Engineer: The target is a DUF3303 domain-containing protein from Actinomycetes, possibly just one domain of it.

Target sequence: MPLFMVIEHYVHGARVVYERFAAQGRMLPDGVSFIDSWIVDEPEPRTCYQLMRAPDREALDLWISRWSDVMDVECFPVIDSATAQSRRSPASAGDA

Starting nanobody, numbered sequentially along the chain: EVQLVESGGGLVQAGGSLRLSCVASGITLSPGLMAWYRQPPGNERDWVATIGIINTQYADSVKGRFTVSRDNAKNTLYLQMNSLEPEDTATYYCWDALNRIWGQGTLVTVSS

A model of the two together, with the target as the first chain:
């Protein structure tokens, strides 16, 4: 199942985001899962990098729609480094 | 009563341009997430572009050629499509995240 890096911009501040999270959790729809997240280390939390799993962008957009009033969200598909190296190395397949 | 209606599709030669419109009725477009998707003939629906509160995003296949924008005075979302390629042939749909509604679609055909 595809991985997406999600960048959350707290355009109205972190408080409204954290309050919704405390009250309602992540509100993940079926087929969408949270893996981990990282907040940029600055005095006021403004940017979160979040790794998620979803079948496609449309499924992820359903989740995003539950948050898009309190944050702007960018996202893009990602792969791990091992997978990226495998795709780039036809010579690796020839070595077998 | 609440609906999104796409228009502006049609037949265009490769290298040409089209501007799609998505007009909302029964609601006012708000500063929230709206998106364009497309469904090529015989294929699944693919994401094209998203406009949020301050950011826009594009699928890799359309970056630099397509621009999403909105005009609140006209209650309209736009997709400007330049340098069109035959692979852009699809039915284009707009989507409004807040109300979770889809438009009916507008067909774009790009001929060589």
């Amino acid at each position: 199942m595809p991985l997406f890096m999600v960048i959350e911009h707290y355009v109205h501040g972190a408080r409204v985001v954290y309050e919704r999270f405390a009250a309602q959790g992540r509100m993940l729809p079926d087929g969408v899962s949270f893996i981990d997240s990282w907040i940029v280390d600055e005095p006021e939390p403004r940017t979160c990098y979040q790794l998620m799993r979803a079948p496609d962008r449309e499924a992820l957009d359903l989740w995003i729609s539950r948050w898009s009033d309190v944050m702007d969200v960018e996202c893009f598909p990602v792969i791990d480094s091992a997978t990226a190296q495998s795709r780039r190395s036809p010579a690796s397949a020839g070595d077998a | 009563e609440v609906q999104l209606v796409e228009s502006g599709g049609g037949l265009v030669q490769a290298g040409g341009s089209l501007r799609l419109s998505c007009v909302a009725s029964g609601i006012t477009l708000s500063p929230g997430l709206m998106a364009w998707y497309r469904q090529p003939p015989g294929n699944e629906r693919d994401w094209v572009a998203t406009i949020g509160i301050i950011n826009t995003q594009y699928a890799d296949s359309v970056k630099g050629r397509f621009t999403v924008s909105r005009d609140n005075a006209k209650n309209t979302l736009y997709l400007q499509m330049n340098s069109l390629e035959p692979e852009d042939t699809a039915t284009y749909y707009c989507w409004d995240a807040l109300n979770r509604i889809w438009g009916q679609g507008t067909l774009v055909t790009v001929s060589s």

Analyst: Every structure and binding effect here is computed, and none is measured.

Engineer: The first design is L33Q. The binder's Leu33, in CDR1, packs against the target's Ile64 and Ser68. Is this variant a stronger binder?

Analyst: No, it's predicted to bind about as well, so the starting design stays the baseline. Gln33 keeps Ser68 but loses Ile64, and the binder's Trp95 loses its packing on the target's Asp61 and Ser65. Why those losses cost so little is unclear.

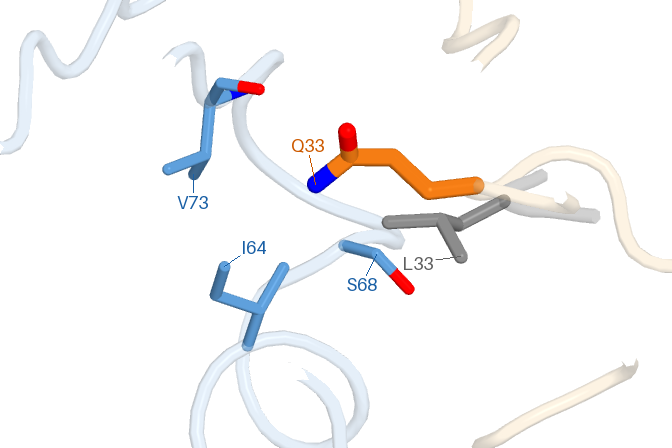
L33Q beside the target's Ile64, Ser68 and Val73, with the old side chain gray, the new one orange and target residues blue. In every panel, a dashed line is a polar contact in that particular model; the text goes by what most predictions agree on, which may be fewer bonds.

Engineer: L33S+I54L changes that same leucine along with Ile54 in CDR2, which packs on the target's Val11 and Asp72 and makes a backbone hydrogen bond to Asp72. Should this pair be avoided?

Analyst: Yes, predicted binding drops. The model can't place this design reliably. Serine offers less packing surface and leucine branches differently from isoleucine, so either could be responsible.

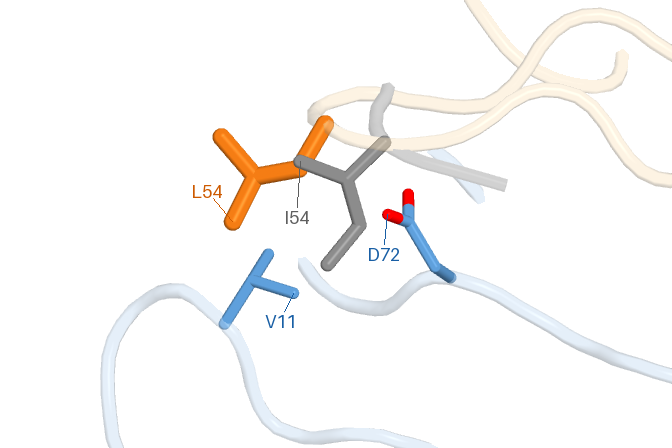
I54L with the target's Val11 and Asp72.

Engineer: The binder's Gln57, in CDR2, hydrogen-bonds to the target's Arg57 and the backbone of Cys75, and packs on Glu74. Is Q57E likely to gain or lose affinity?

Analyst: Likely to lose affinity in the model, with no dependable binding geometry. Glutamate keeps the shape but gives up the amide's hydrogen-bond donor, and it would probably bring negative charge close to the target's Glu74.

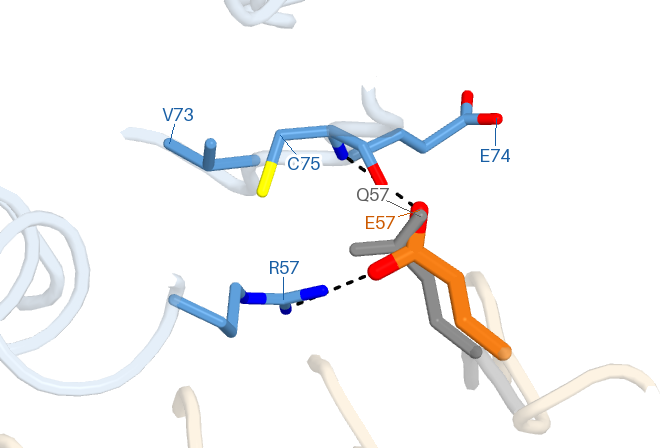
Q57E with the target's Arg57, Val73, Glu74 and Cys75.

Engineer: In CDR3, the binder's Ala97 rests on Ser65 of the target's helix. Does A97H make a stronger binder?

Analyst: No, a weaker one is predicted. Its placement is uncertain, so I can only suggest that a rigid, polar ring fits poorly against this stretch of helix.

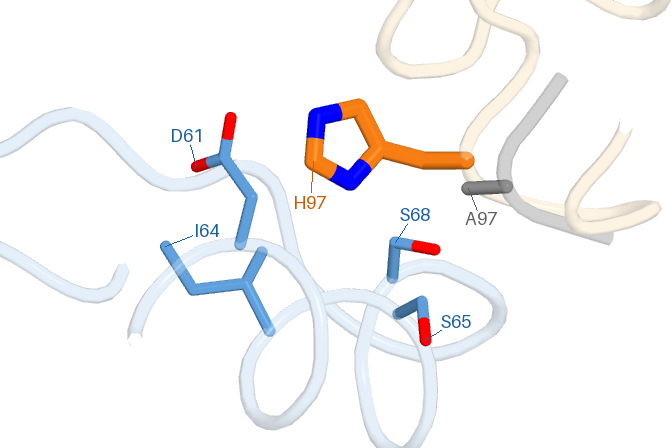
A97H with the target's Asp61, Ile64, Ser65 and Ser68.

Engineer: Back to the binder's Gln57 and its contacts with the target's Arg57, Glu74 and Cys75. Should Q57D be avoided?

Analyst: Yes, predicted binding drops sharply, and no trustworthy arrangement emerges. Aspartate carries glutamate's charge with a shorter reach, which may explain the larger loss.

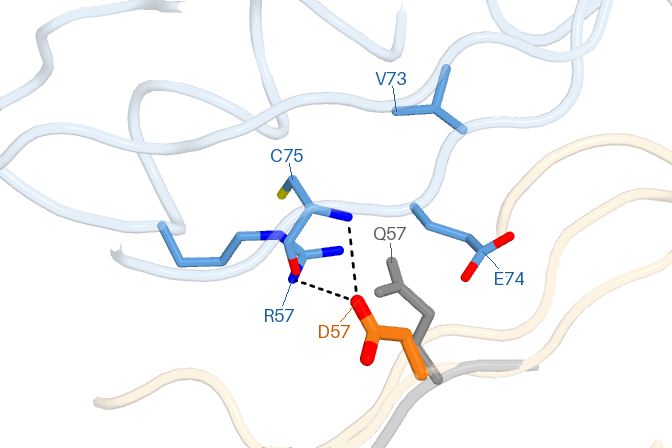
Q57D with the target's Arg57, Val73, Glu74 and Cys75.

Engineer: The binder's Thr50, in CDR2, hydrogen-bonds to the target's Arg57. Would you expect T50D to gain or lose affinity?

Analyst: It's expected to lose a great deal, and the model settles on no clear complex. An acid might seem a natural partner for arginine, but the target's Asp61 is also nearby and may repel it.

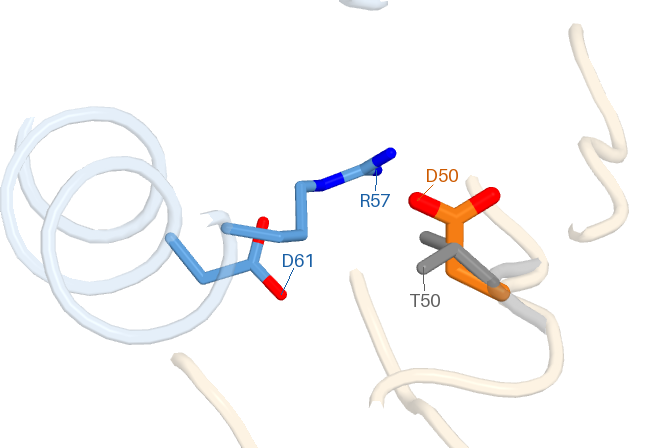
T50D, laid onto the earlier design's pose, with the target's Arg57 and Asp61.

Engineer: Trp95, in the binder's CDR3, packs on the target's Asp61 and Ser65. Is the W95F variant a stronger binder?

Analyst: No, it's modelled as weaker, without a reliable position on the target. Phenylalanine is still aromatic, but its single ring may cover too little of the helix.

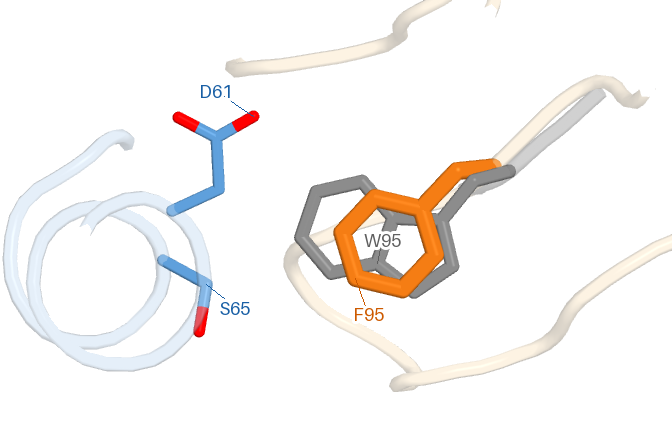
W95F with the target's Asp61 and Ser65.

Engineer: The binder's Asn55, in CDR2, packs on the target's Asp72 and hydrogen-bonds to it through both backbone and side chain. Should N55F be avoided?

Analyst: No, it greatly boosts predicted binding and becomes the baseline. Phe55 gives up those hydrogen bonds but lies across Asp72, Val73 and Glu74 of the target's strand. The binder's Leu33 now reaches Val73, its Ile54 reaches His9, and its Leu98 reaches Asp69. Broad packing seems to be worth more here than polar bonds to one residue, perhaps because it also seats the neighboring loops.

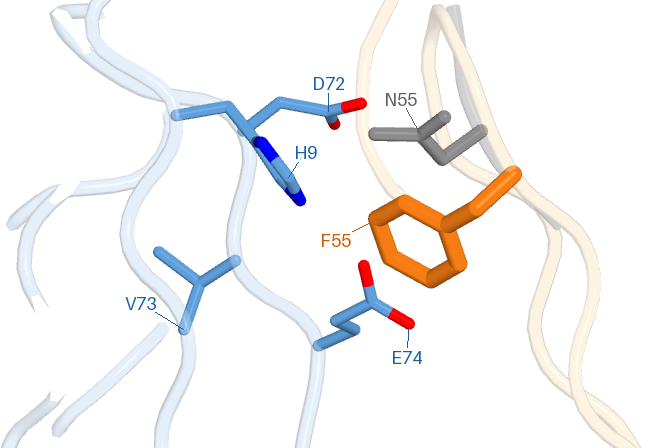
N55F with the target's His9, Asp72, Val73 and Glu74.

Engineer: On that baseline, consider L33Q+I53R. The binder's Leu33 now packs on the target's Val73, while Ile53, in CDR2, packs on Asp72 and makes a backbone hydrogen bond to it. Is affinity likely to rise or fall?

Analyst: It's predicted to rise, and both substitutions join the baseline. Arg53 keeps the old contacts and adds a salt bridge to the target's Asp72, packing on Val11 and a hydrogen bond to Ser68's backbone. Gln33 stays on Val73, bonds to its backbone, and uses its own backbone to bond to Ser68. This polar network probably outweighs the packing lost between the binder's Ile54 and Trp95 and the target's Val11 and Ser65, respectively. L33Q was neutral on the starting design, but neither substitution is isolated on this one, so the credit stays with the pair.

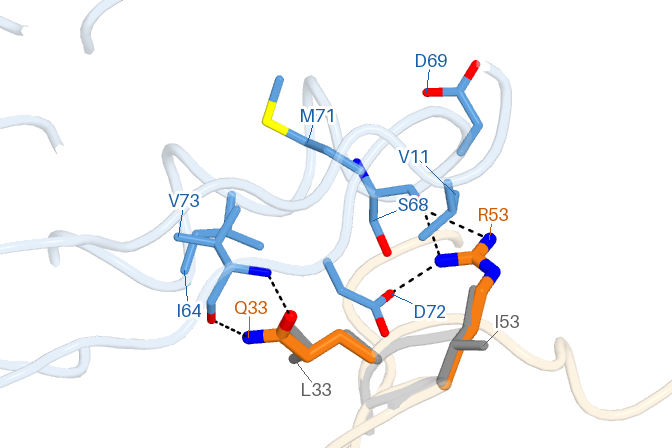
L33Q+I53R with the target's Val11, Ile64, Ser68, Asp69, Met71, Asp72 and Val73.

Engineer: The binder's Thr50 still hydrogen-bonds to the target's Arg57. Does T50W give a stronger binder?

Analyst: No, the prediction is weaker. Trp50 packs on the target's Asp61, Ile64 and Val73 but forfeits the Arg57 bond. The binder's Gln33 rearranges its hydrogen bonds, Ile54 and Phe55 each lose a packing contact, and its Glu44 comes near the target's like-charged Asp56. The bulk probably nudges the whole interface out of position.

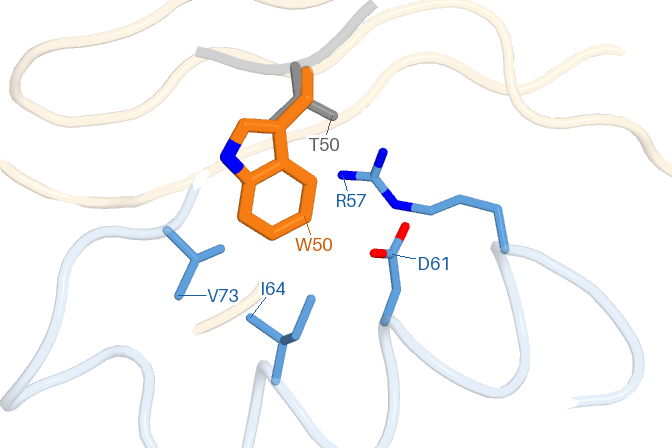
T50W with the target's Arg57, Asp61, Ile64 and Val73.

Engineer: In this baseline the binder's Trp95 packs only on the target's Asp61. Should W95N be avoided?

Analyst: Yes, computed binding falls. Asn95 makes no lasting contact, and the binder's Gln33 loses its backbone bond to the target's Ser68. Asparagine is probably too small to fill the space the tryptophan leaves.

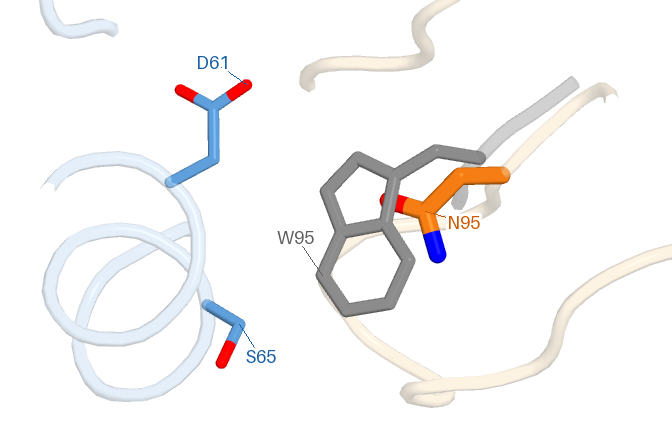
W95N with the target's Asp61 and Ser65.

Engineer: W95K replaces that same ring on the target's Asp61 with a positive charge. Is it likely to gain or lose affinity?

Analyst: Likely to lose a lot, by the prediction. Lys95 only grazes the target's Asp61 and Leu62, with no salt bridge, and the binder's Gln33 again loses its bond to Ser68. Taken with phenylalanine and asparagine, this suggests the position needs tryptophan's broad, flat surface.

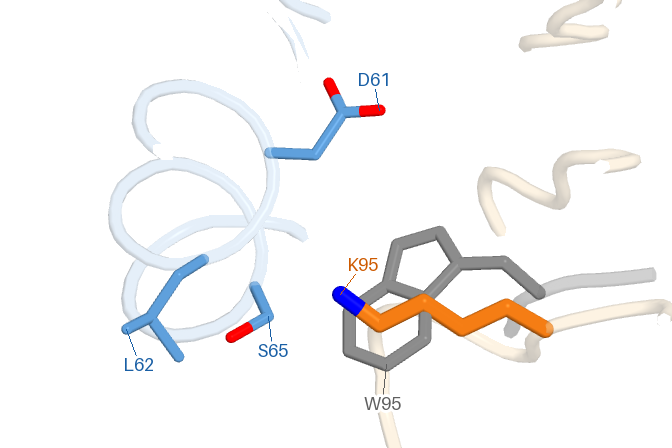
W95K with the target's Asp61, Leu62 and Ser65.

Engineer: The binder's Phe55 covers the target's Asp72, Val73 and Glu74. Is the F55L variant a stronger binder?

Analyst: No, it's predicted to be weaker. Leu55 keeps Asp72 and Glu74 but misses Val73, although the binder's Ile54 picks up packing on Val11 and Asp72. Being hydrophobic seems insufficient, and the ring's span probably matters.

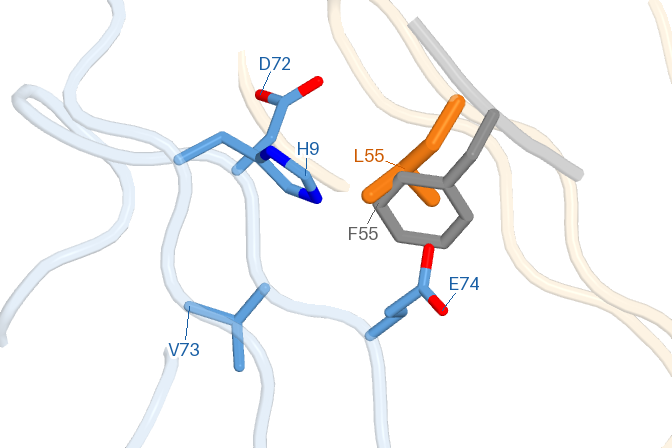
F55L with the target's His9, Asp72, Val73 and Glu74.

Engineer: The binder's Arg53 packs on the target's Val11 and Asp72, bonds to Ser68's backbone, and holds Asp72 by a salt bridge and a backbone hydrogen bond. Should R53K be avoided?

Analyst: Yes, modelled binding drops. Lys53 keeps the packing and backbone bond at Asp72 and finds the target's His12, but loses the salt bridge, Ser68 and Val11. Arginine's forked guanidinium group can engage several partners at once, which lysine's single amine apparently can't match here.

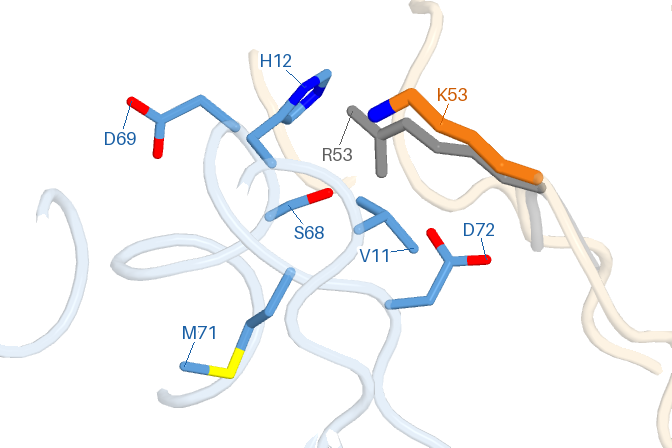
R53K with the target's Val11, His12, Ser68, Asp69, Met71 and Asp72.

Engineer: The binder's Gln57 still bonds to the target's Arg57 and Cys75 and packs on Glu74. Would Q57V gain or lose affinity?

Analyst: A large loss is predicted. Val57 merely brushes the target's Arg57 and Glu74, and the binder's Gln33 loses its backbone bond to Ser68. Since both acids also fare poorly, the position seems to need length and a neutral amide together.

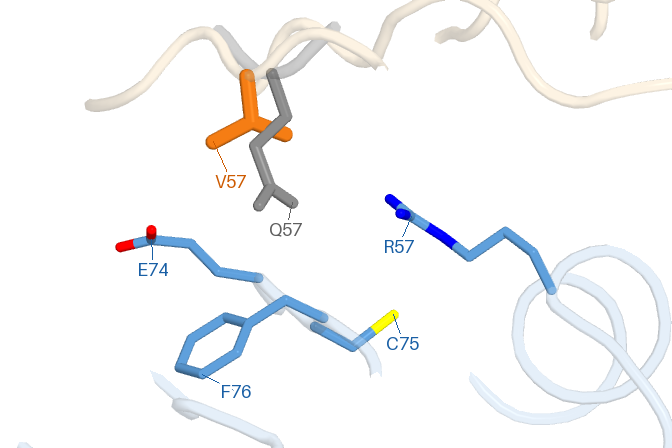
Q57V with the target's Arg57, Glu74, Cys75 and Phe76.

Engineer: A97P+R100K changes two CDR3 residues. Both Ala97 and Arg100 pack on the target's Ser65, and Arg100 sits near its like-charged Arg66. Is this a stronger binder?

Analyst: No, it's predicted to be far weaker. Both new residues keep Ser65, Pro97 adds Ser68, and the close approach to Arg66 disappears, so the local contacts don't explain it. The binder's Gln33 does lose its backbone bond to Ser68. Proline might distort the loop, but the two substitutions can't be separated.

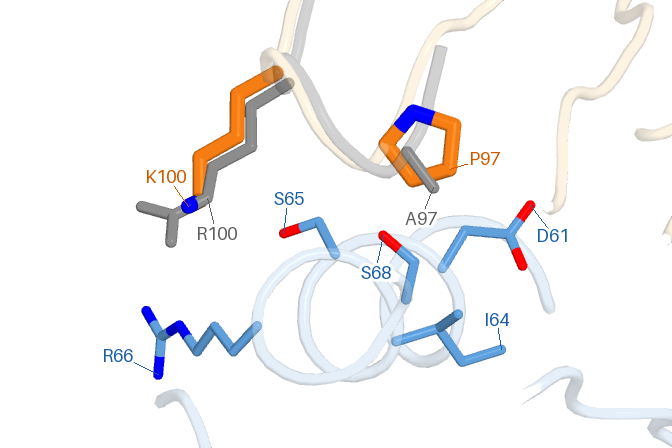
A97P+R100K with the target's Asp61, Ile64, Ser65, Arg66 and Ser68.

Engineer: A97L also replaces the binder's small alanine on the target's Ser65. Should it be avoided?

Analyst: No, it boosts predicted binding and is carried into the baseline. Leu97 packs on the target's Asp61, Ile64 and Ser65. The binder's Trp95 gains Leu62, while its Arg100 leaves Ser65. A flexible, nonpolar side chain probably fills space along the helix in a way that histidine's polar ring can't.

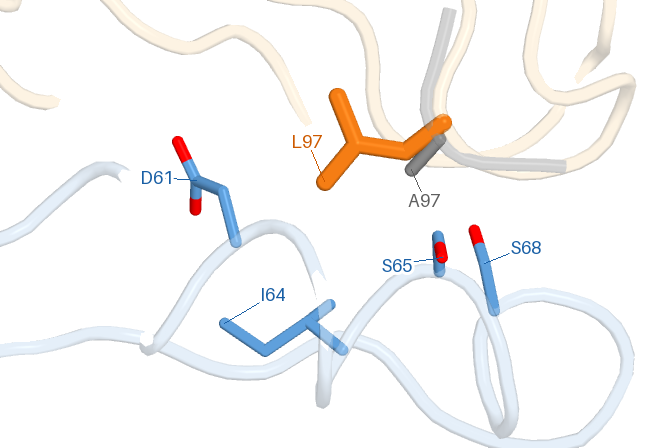
A97L with the target's Asp61, Ile64, Ser65 and Ser68.

Engineer: With Leu97 in place, the binder's Arg53 has the same contacts with the target's Val11, Ser68 and Asp72. Is R53K likely to gain or lose affinity on this baseline?

Analyst: It's predicted to lose heavily. Lys53 keeps only the packing and backbone bond at Asp72, without the His12 bond this time. The binder's Leu98 also leaves the target's Ser68, and its Arg100 approaches Arg66 again. On both baselines, positive charge alone seems unable to replace arginine's network.

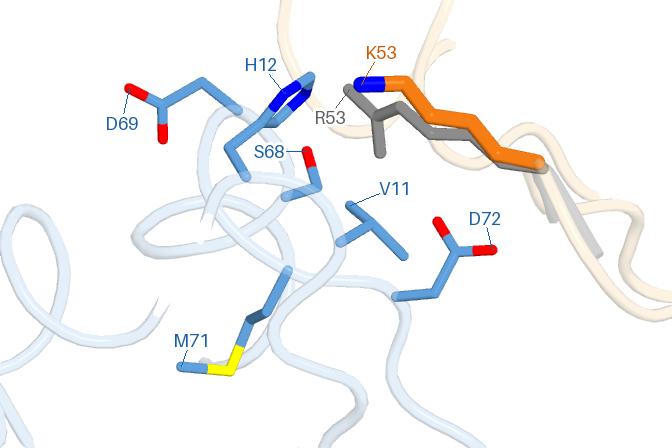
R53K on the Leu97 baseline, with the target's Val11, His12, Ser68, Asp69, Met71 and Asp72.

Engineer: The binder's Gln33 packs on the target's Asp72 and Val73, bonds to Val73's backbone, and bonds through its own backbone to Ser68. Is the Q33E variant a stronger binder?

Analyst: No, it's computed to be much weaker. Glu33 holds on to Val73 but loses Ser68 and Asp72. Both leucine and glutamine are tolerated here, so the likely problem is a negative charge beside the target's Asp72.

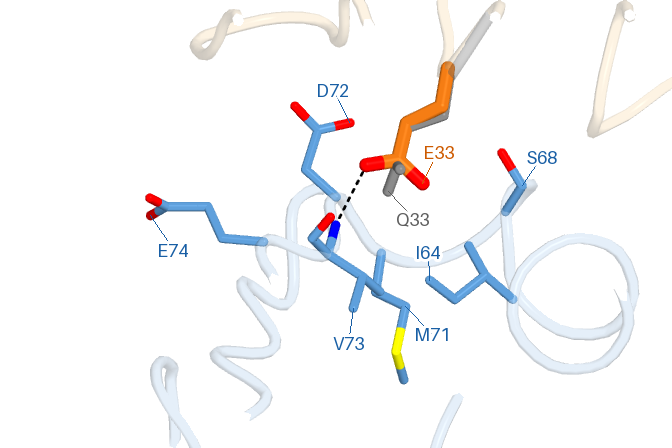
Q33E with the target's Ile64, Ser68, Met71, Asp72, Val73 and Glu74.

Engineer: Which design is best overall?

Analyst: The one carrying L33Q+I53R+N55F+A97L. It's predicted to bind far better than the start, and its interface is modelled with confidence.

Final sequence: EVQLVESGGGLVQAGGSLRLSCVASGITLSPGQMAWYRQPPGNERDWVATIGRIFTQYADSVKGRFTVSRDNAKNTLYLQMNSLEPEDTATYYCWDLLNRIWGQGTLVTVSS

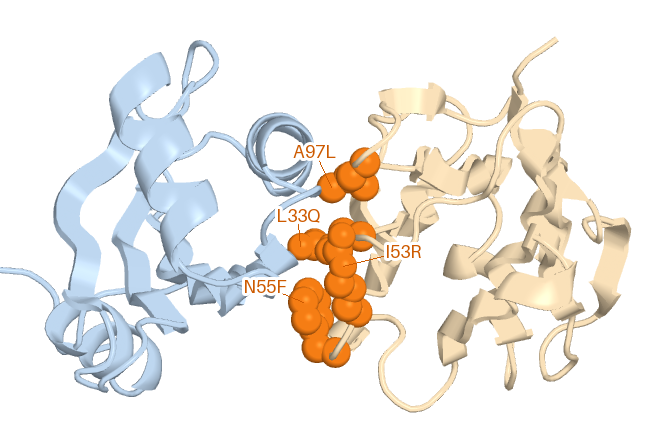
The whole final complex, with the target pale blue, the binder pale orange and the side chains that differ from the start as orange spheres.

Engineer: So what does this target want from a binder?

Analyst: The predictions favor covering two largely acidic surfaces. Along the target's strand from Asp72 to Cys75, they favor an aromatic ring at binder position 55, which gives the largest gain, arginine at 53 to link Asp72 with Ser68, and neutral glutamines at 33 and 57 to hydrogen-bond with the backbone.

On the target's helix, they favor tryptophan at binder position 95 and leucine at 97, together covering Asp61, Leu62, Ile64 and Ser65, with a small, neutral threonine at 50 bonding to Arg57. The framework's Tyr37, Arg45, Trp47 and Trp102 also hold this helix, including a salt bridge from Arg45 to the target's Glu58, though no design varies them.

The predictions argue against acids at binder positions 33, 50 and 57, tryptophan's bulk at 50, smaller residues at 55, 57 and 95, and histidine at 97. They also disfavor lysine at 53 and 95, so even beside the target's acids, a positive charge appears to help only when its shape fits.